Nanobody substitutions against the MCM-like protein MJ0961

The target was MJ0961, an MCM-like protein from the archaeon Methanocaldococcus jannaschii. Its site comprised strands bearing aliphatic, polar and charged side chains, together with nearby loops and one face of a helix.

Target sequence: RNEELIETLNELGRKKNIIDILSNYLISQIKGYELVKKAIFLQQIKGAFKFLPDGTPLRRDSHILLITDPGIGKSTMLRRIARLFPQNAYASVTTATGGGLTAIVTREATEIGDGWVVKPGVFVRANEGTACIDELTVDKNVMKYILEAMESQTIHVNKGGINVKLPARCAVLAACNPKRGRFDRNLTVIEQIDIPAPLLSRFDLIFPLMDKPNRKSDEEIAEHILNTHIETATKDYKILGAIDIDGITVDEKLLKYYIIYARSCAYIEENQDLYLGEFDETKLIMPYLTDKAKKMIKKYYLEMRKLGEGDNPIPITARQLEAIIRIAEMHAKARLSDKVEDVDAEVAISIIDDCLKQVAYD

Starting nanobody (VHH) sequence: EVQLVESGGGVVQPGGSLRLSCAASGFTFSSYALYWYRQAAGIERELIASIDSGGSTNYVDSVKGRFTISRDNSENTMYLQMNSLRAEDTGLYYCATDYYDFLTGSEYDYWGQGTLVTVSS

Predicted starting complex, target first:
């Protein structure tokens, strides 16, 4: 069947720096921002498939907010992710309606008469994928729909005799500019976020991306831009997007297969398209949290709670603890492991810690 | 306990001015967006102005250029300066916030009791 493909994927997974390589490959249009690229890559892998005692599934998705200076490439990142899988979707809040984000109910004529039609919005279309929400702005009506989709992961439609519950189990990758369009270095990051606190608190990771002049970084960016223009000038775009990893040619197709394989850890549905296959839950291998990883995550959480006791209390809660666990699970899955080990916890902690320090303390 | 208390309403002639205040307590005022809503008799409340934690503002078209929302984080108070008042501005004015209880993860909508503004000749 796919035995050669599986062997190739497993070989890639054994490489120590595979996550760094694949995350940079996924978002190759932008130079730098390696931690952000890693977080977005891990977001595509998803957390472990788990349930509460009453059978309710635990949230597997982490939500990411990018707050960027102009020209960093936030829309490019979002559109790249939106095109990655058919289950991913893109919308700009400035052009979207509440129905366009959730569901539109319309009457349409049929041969017998009129019927009610439900047309899925972005959050429903992105079920089991990623909803890429660009130009996140806050309108009272739009905010309610975004909050509902992110919290309950369902959209209720009760209109025109239709009473349905549409799944919207998606990750959110959102982007916006600072309040005044560009970061002001004299203000903290949190002071410059134009997002109400209820909505802001739904994001597990908040990344401020500032356009900070740096001669060495500017040289690297210029080289990347020039190389991109050279590559796009050739006639065979499929070949231009490939990289070599120890004799293995990795292109868009192999990247997609790796992500799908990492999501399930051991099962790839044969047939037409791996990312469209239905997963049999009995065949999934989900990494379990080892005692060492658990102790490391607990230690970090308690230390951050302790920092909040002083003159500058920072409220770290169970939501952040759950976010660290999800990211550690994503990292373990991304290296094709059945265990969440201390290395996975360390990466998850470093991502969360970086976000908290930039937003809360900077 | 979260509390929002409006003041400054009253009776005013068309073309006149009023300044509404909303005194807030029970939460970290500087971290949250604040809203002014208006309710005329027989209709639902409408959002007319908002101000986020950084002072960025937004207005419904019918009040743009006439109303100014502002906040004073040192006094935990939000304001609405209403100029060039019209008869259709008559109604109850509410301040509100979308408070998020970070410790429980629960969301709450908090409203003041409203202050009446009457514009009549």
């Amino acid at each position: 069947r796919n035995e050669e493909l599986i062997e190739t994927l497993n070989e890639l997974g054994r490489k120590k720096n595979i996550i760094d390589i694949l995350s940079n490959y996924l978002i190759s249009q932008i130079k730098g921002y390696e931690l952000v690229k890693k977080a977005i890559f891990l977001q595509q892998i998803k957390g472990a498939f788990k349930f509460l005692p009453d059978g309710t599934p635990l949230r597997r998705d982490s939500h990411i907010l990018l707050i960027t200076d102009p020209g960093i490439g936030k829309s490019t990142m979002l559109r790249r992710i939106a095109r990655l899988f058919p289950q991913n979707a893109y919308a700009s809040v400035t052009t979207a309606t509440g129905g366009g984000l959730t569901a539109i109910v319309t009457r349409e004529a049929t041969e017998i008469g009129d019927g009610w039609v439900v047309k899925p919005g972005v959050f429903v279309r992105a079920n089991e994928g990623t909803a890429c929400i660009d130009e996140l702005t806050v309108d009272k009506n739009v905010m309610k729909y975004i909050l509902e989709a992110m919290e309950s992961q369902t959209i209720h439609v009760n209109k025109g005799g239709i009473n349905v519950k549409l799944p919207a189990r998606c990750a959110v990758l959102a982007a916006c500019n600072p309040k005044r369009g560009r970061f002001d270095r004299n203000l903290t990051v949190i002071e410059q976020i134009d997002i109400p606190a209820p909505l802001l608190s739904r994001f597990d990771l908040i990344f401020p991306l500032m356009d900070k002049p740096n001669r060495k970084s500017d040289e690297e960016i210029a080289e990347h831009i020039l190389n991109t223009h050279i590559e796009t000038a050739t006639k065979d775009y499929k070949i231009l997007g490939a990289i070599d990893i120890d004799g293995i040619t990795v292109d868009e197709k192999l990247l997609k297969y790796y992500i799908i394989y990492a999501r399930s850890c051991a099962y790839i549905e044969e047939n037409q398209d791996l990312y469209l296959g239905e997963f049999d839950e009995t065949k999934l291998i989900m990494p379990y949290l080892t005692d060492k990883a658990k102790k490391m995550i607990k230690k970090y959480y308690l230390e951050m709670r302790k920092l909040g006791e002083g003159d500058n209390p920072i409220p770290i809660t169970a939501r952040q603890l759950e976010a660290i666990i999800r990211i550690a699970e994503m990292h373990a899955k991304a290296r094709l492991s059945d265990k969440v080990e201390d290395v996975d916890a360390e990466v998850a902690i470093s991502i969360i810690d970086d976000c908290l320090k930039q937003v809360a303390y900077d | 306990e979260v509390q929002l208390v409006e003041s400054g309403g009253g009776v005013v002639q068309p073309g006149g001015s009023l300044r509404l205040s909303c005194a807030a307590s029970g939460f970290t005022f500087s971290s949250y967006a604040l809203y002014w809503y208006r309710q005329a008799a027989g209709i639902e409340r409408e959002l007319i102005a908002s101000i986020d934690s950084g002072g960025s503002t937004n207005y419904v078209d019918s009040v743009k250029g006439r109303f100014t929302i502002s906040r004073d984080n040192s006094e935990n108070t939000m304001y609405l300066q209403m100029n060039s008042l019209r008869a259709e501005d008559t109604g109850l004015y509410y301040c509100a916030t979308d408070y998020y209880d970070f410790l429980t993860g629960s969301e709450y909508d908090y409203w003041g009791q409203g202050t009446l503004v009457t514009v009549s000749s």

Every structure and every verdict on binding was computed, not measured. Residues are numbered sequentially along each chain, without an antibody scheme. Each candidate was made by substitution in the template, meaning the best binder design up to that point.

1. In silico, Ala33Glu in CDR1 with Ser53Thr in CDR2 did not alter predicted affinity for the target. Neither this candidate nor the starting design could be placed reliably on the target, so there were no contacts to compare. The starting design remained the template.

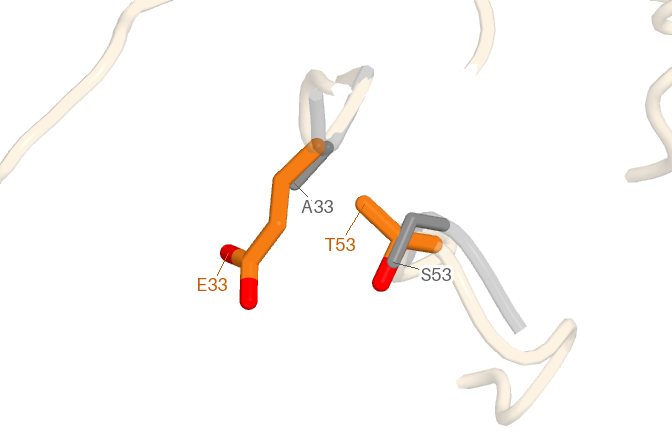
Ala33Glu and Ser53Thr, with the old binder overlaid on the new pose, old side chains gray and new ones orange; target residues, blue elsewhere, are too distant to draw. Dashes in these pictures mark polar contacts in a single prediction; the discussion ignores those that don't recur across predictions.

2. Introducing Ser53Thr and Ser56Asp, both in CDR2, was predicted to raise binding. The binder now adopted a credible pose, in which Asp56 formed a salt bridge with target Lys119 and Thr53 grazed target Ile104. The charge pair was a plausible cause, although neither substitution was tried alone. Both entered the template.

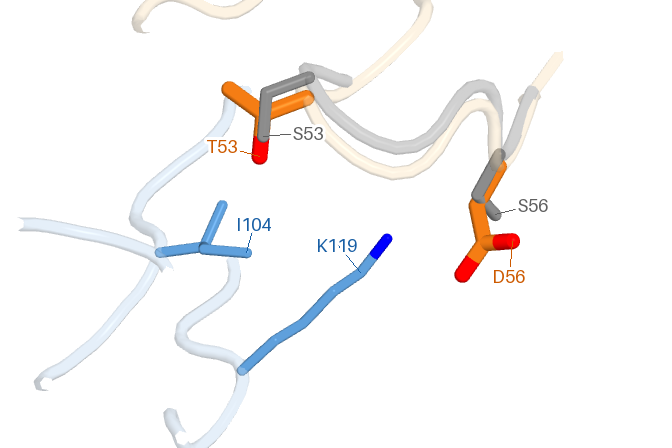
Ser53Thr and Ser56Asp beside target Ile104 and Lys119, with the old binder overlaid on the new pose.

3. Adding Asp98Thr and Phe102Trp to CDR3 was expected to make binding weaker. In the template, Asp98 had paired with target Lys159 and rested against Trp116, while binder Phe102 lay against target Thr102, Tyr145 and Ile155. The candidate had no dependable placement. Either the lost charge or the larger ring could have been responsible, and both substitutions were dropped.

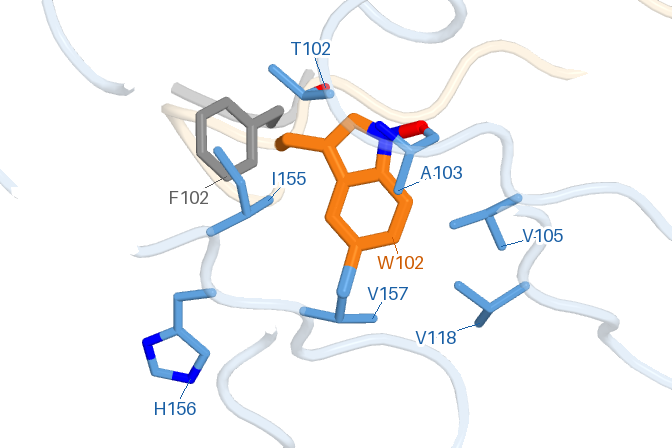
Phe102Trp among target residues including Thr102, Val105, Ile155 and His156.

4. Ser31Asp, in CDR1, amounted to no real change from the template in predicted binding. Serine had leaned on target Thr97, whereas aspartate only brushed it and found no charged partner. The template was retained.

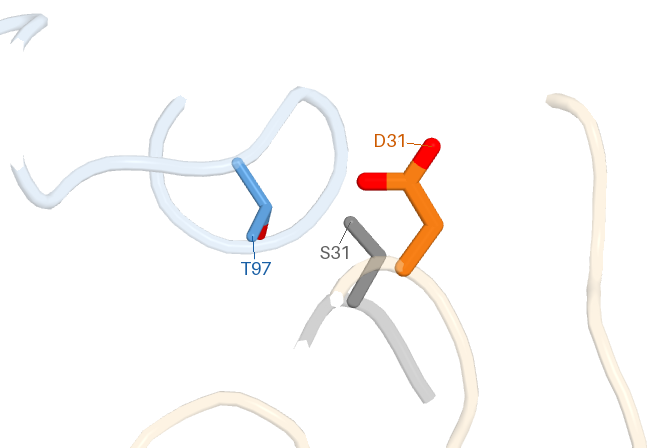
Ser31Asp beside target Thr97.

5. In silico, Tyr100Gln with Phe102Trp, both in CDR3, lowered predicted affinity. Binder Tyr100 had lain along target Val157, Asn158 and Lys159, hydrogen bonding to the Asn158 backbone. With both aromatic positions altered, the pose became uncertain, and the pair was discarded. Glutamine may have covered that strand less well than a ring, but Phe102Trp again confounded the comparison.

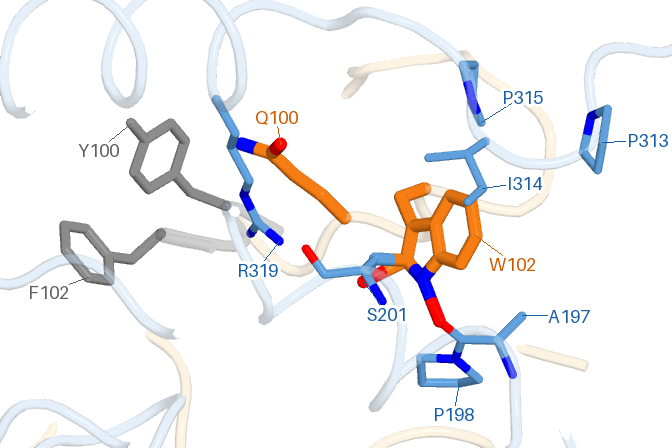
Tyr100Gln and Phe102Trp with target residues including Pro198, Ile314 and Arg319, the old binder overlaid on the new pose.

6. Introducing Ser31Asp and Ala33Ile into CDR1 was predicted to raise binding by a large margin. Alanine had reached only target Thr106, while isoleucine also met Ile104. Since Ser31Asp alone had been neutral, this added hydrophobic contact was the likely source of the gain. Binder Tyr35 also acquired a hydrogen bond to target Thr106, while binder Tyr37 lost its bond to target Asp114 and binder Asp56 its salt bridge to target Lys119. Both substitutions were carried forward.

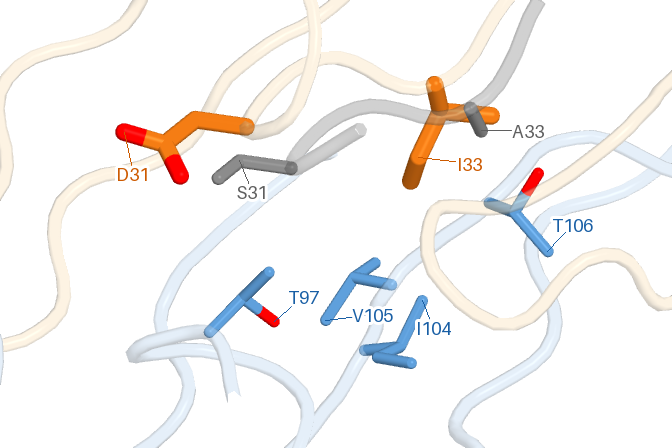
Ala33Ile and Ser31Asp with target Thr97, Ile104, Val105 and Thr106.

7. Adding Ile33Thr in CDR1 and Tyr100Trp in CDR3 was expected to make binding weaker. Threonine kept contact with target Thr106 but not Ile104, and binder Tyr35 lost its hydrogen bond to Thr106. Tryptophan spread over target Val105, His156, Val157 and Lys159 but gave up the bond to the Asn158 backbone. Either substitution could have carried the cost, and neither was kept.

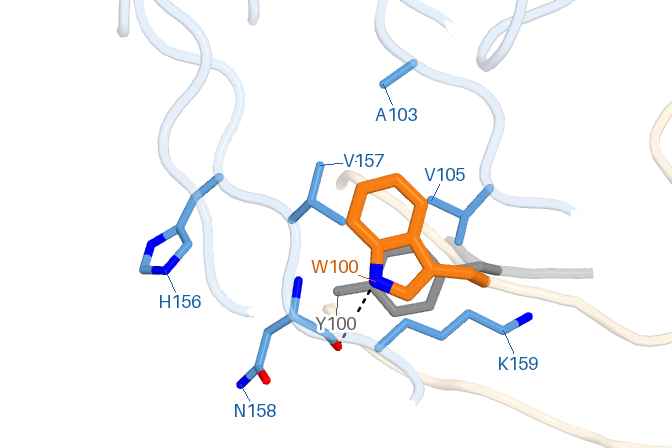
Tyr100Trp with target Ala103, Val105 and His156 through Lys159.

8. Ile33Thr with the framework substitution Asp61Lys represented a predicted regression from the template. Position 61 made no persistent target contact with either charge, while the contact with target Ile104 and the bond from binder Tyr35 to target Thr106 disappeared again. This suggested that threonine was too short to replace isoleucine. The template stood.

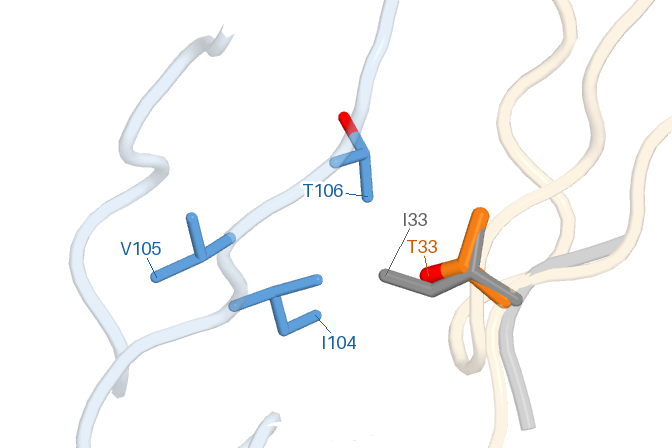
Ile33Thr beside target Ile104, Val105 and Thr106.

9. In silico, Ser30Arg in CDR1 with Asp109Glu in CDR3 raised predicted affinity. Serine had only skimmed target Thr97, whereas the long, positively charged arginine formed a salt bridge with Asp139 in a target loop. Binder position 109 had no lasting contact before or after, so arginine was the likelier contributor, though it was not tested separately. Both joined the template.

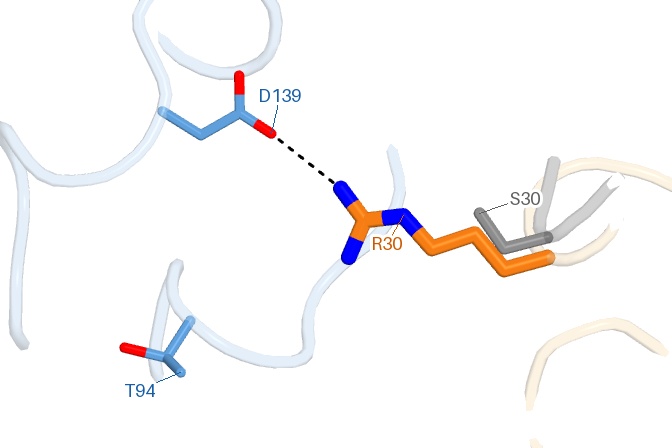
Ser30Arg with target Thr94 and Asp139.

10. Introducing Thr53Asn into CDR2 was predicted to lower binding. Threonine had made glancing contact with target Thr97 and Ile104; asparagine pressed against both and hydrogen bonded to Thr97. Binder Arg30, Tyr99 and Tyr100 also gained hydrogen bonds, but Tyr35 lost its bond to target Thr106, and binder Asp52 left target Ile104. The contacts did not clearly explain the decline, and Thr53 stayed.

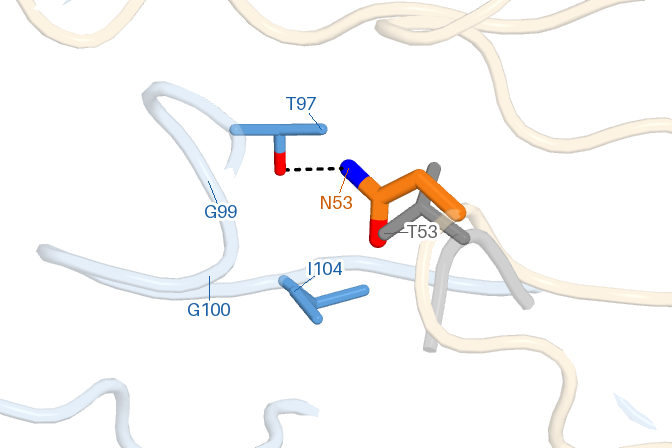
Thr53Asn with target Thr97, Gly99, Gly100 and Ile104.

11. Adding Gly54Tyr to CDR2 was expected to make little difference to binding. Where glycine had made no stable contact, tyrosine covered target Gly100, Ile104 and Lys119 and hydrogen bonded to the Pro120 backbone. Binder Arg30 and Ser50 gained bonds to the target backbone too. Costs elsewhere may have cancelled these gains: binder Asp52 left target Ile104 and neared the like-charged Glu108, while binder Tyr35 lost its bond to target Thr106 and binder Leu47 its contact with target Ala109. The substitution was not adopted.

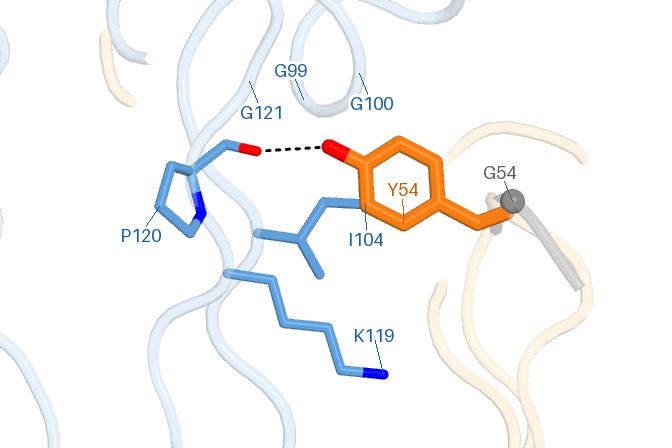
Gly54Tyr among target residues including Gly100, Ile104, Lys119 and Pro120.

12. Ile33Gln in CDR1 with Gly54Tyr in CDR2 came out about level with the template in modelled binding. Tyrosine repeated its earlier contacts. Glutamine, like isoleucine, spanned target Ile104 and Thr106, and it added a hydrogen bond to the Val105 backbone. Reach therefore seemed to matter more at position 33 than strict hydrophobicity. The template was unchanged.

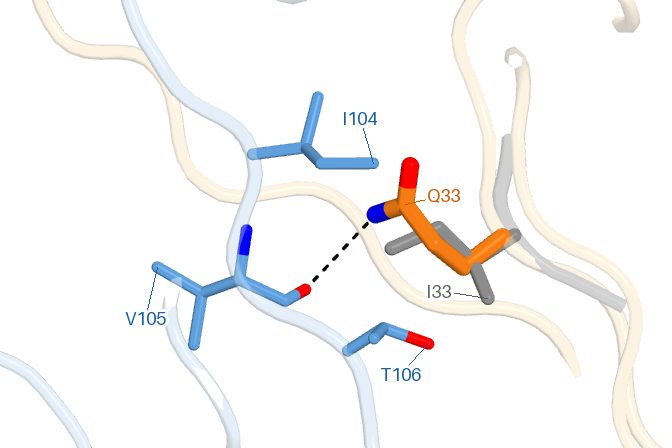
Ile33Gln beside target Ile104, Val105 and Thr106.

13. In silico, Tyr99His with Phe102Trp in CDR3 left predicted affinity about the same. Histidine gave up tyrosine's faint contacts with target Tyr145 and Lys159. Tryptophan kept phenylalanine's contacts with target Thr102, Glu148 and Ile155, traded His156 for Tyr145, and hydrogen bonded to Thr102. Binder Asp98 lost its salt bridge to target Lys159, possibly offsetting that bond. Neither substitution was kept.

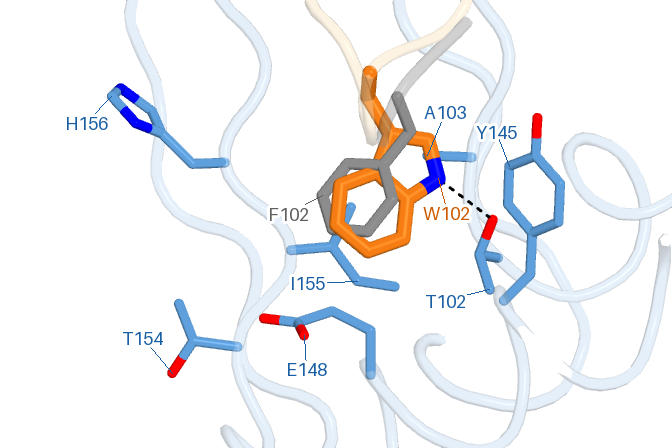
Phe102Trp among target residues including Thr102, Tyr145, Glu148 and Ile155.

14. Introducing Gly54Tyr in CDR2 and Phe102Trp in CDR3 was predicted to leave binding essentially intact. Tyrosine met target Gly100 and Ile104, and tryptophan sat as in candidate 13. Binder Asp56 regained its salt bridge to target Lys119, while binder Tyr35 and Leu47 lost the same contacts as in candidate 11. The tolerance of tryptophan cast suspicion on Asp98Thr and Tyr100Gln in candidates 3 and 5, although those used an earlier template. Neither substitution was carried forward.

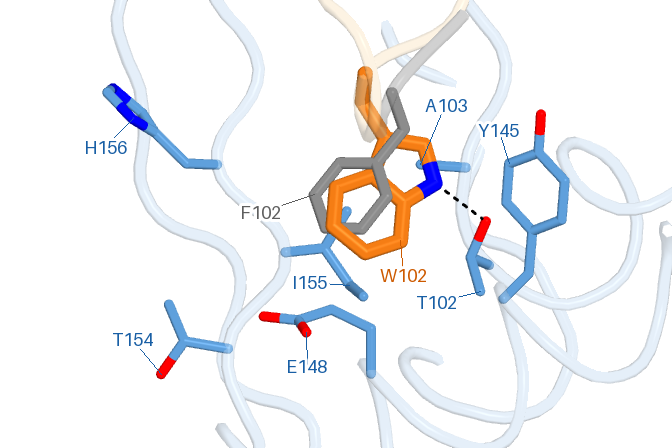
Phe102Trp with target residues including Thr102, Tyr145, Ile155 and His156.

The best design was candidate 9, which carried Ser30Arg, Ser31Asp, Ala33Ile, Ser53Thr, Ser56Asp and Asp109Glu. Its predicted binding was far better than that of the starting design, though confidence in its interface was only moderate.

Final sequence: EVQLVESGGGVVQPGGSLRLSCAASGFTFRDYILYWYRQAAGIERELIASIDTGGDTNYVDSVKGRFTISRDNSENTMYLQMNSLRAEDTGLYYCATDYYDFLTGSEYEYWGQGTLVTVSS

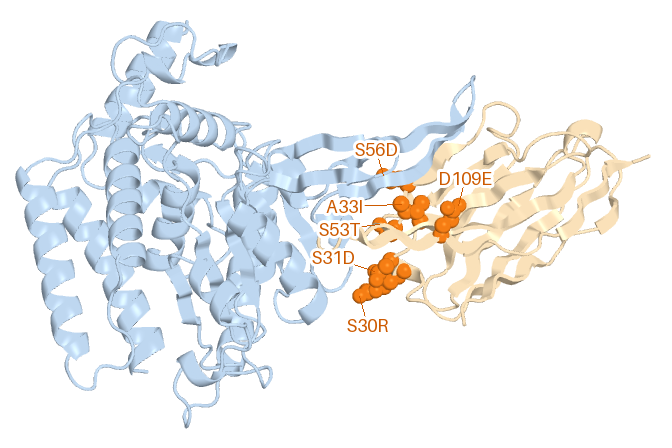
The whole final complex, with the target pale blue, the binder pale orange and side chains that differ from the start as orange spheres.

In CDR1, the predictions favored a side chain at position 33 long enough to span target Ile104 and Thr106. Isoleucine and glutamine both served; glutamate was tried only before a reliable pose existed. They also appeared to favor arginine at position 30, opposite target Asp139, and a CDR2 acid near target Lys119, a role that passed from Asp56 to Asp52. Binder Tyr35, Leu47, Asn58 and Val60, never varied, covered target Thr106 through Ala109.

In CDR3, the predictions favored keeping Asp98 near target Lys159, tyrosine at position 100 along target Asn158, and phenylalanine or tryptophan at position 102 against target Ile155, with binder Asp101 and Leu103 meeting the helix. They disfavored threonine at position 33, asparagine at 53 and, less certainly, the replacements tried for Asp98 and Tyr100. Extra bulk at position 54 added contacts without a predicted gain, so each new contact was best weighed against those it displaced.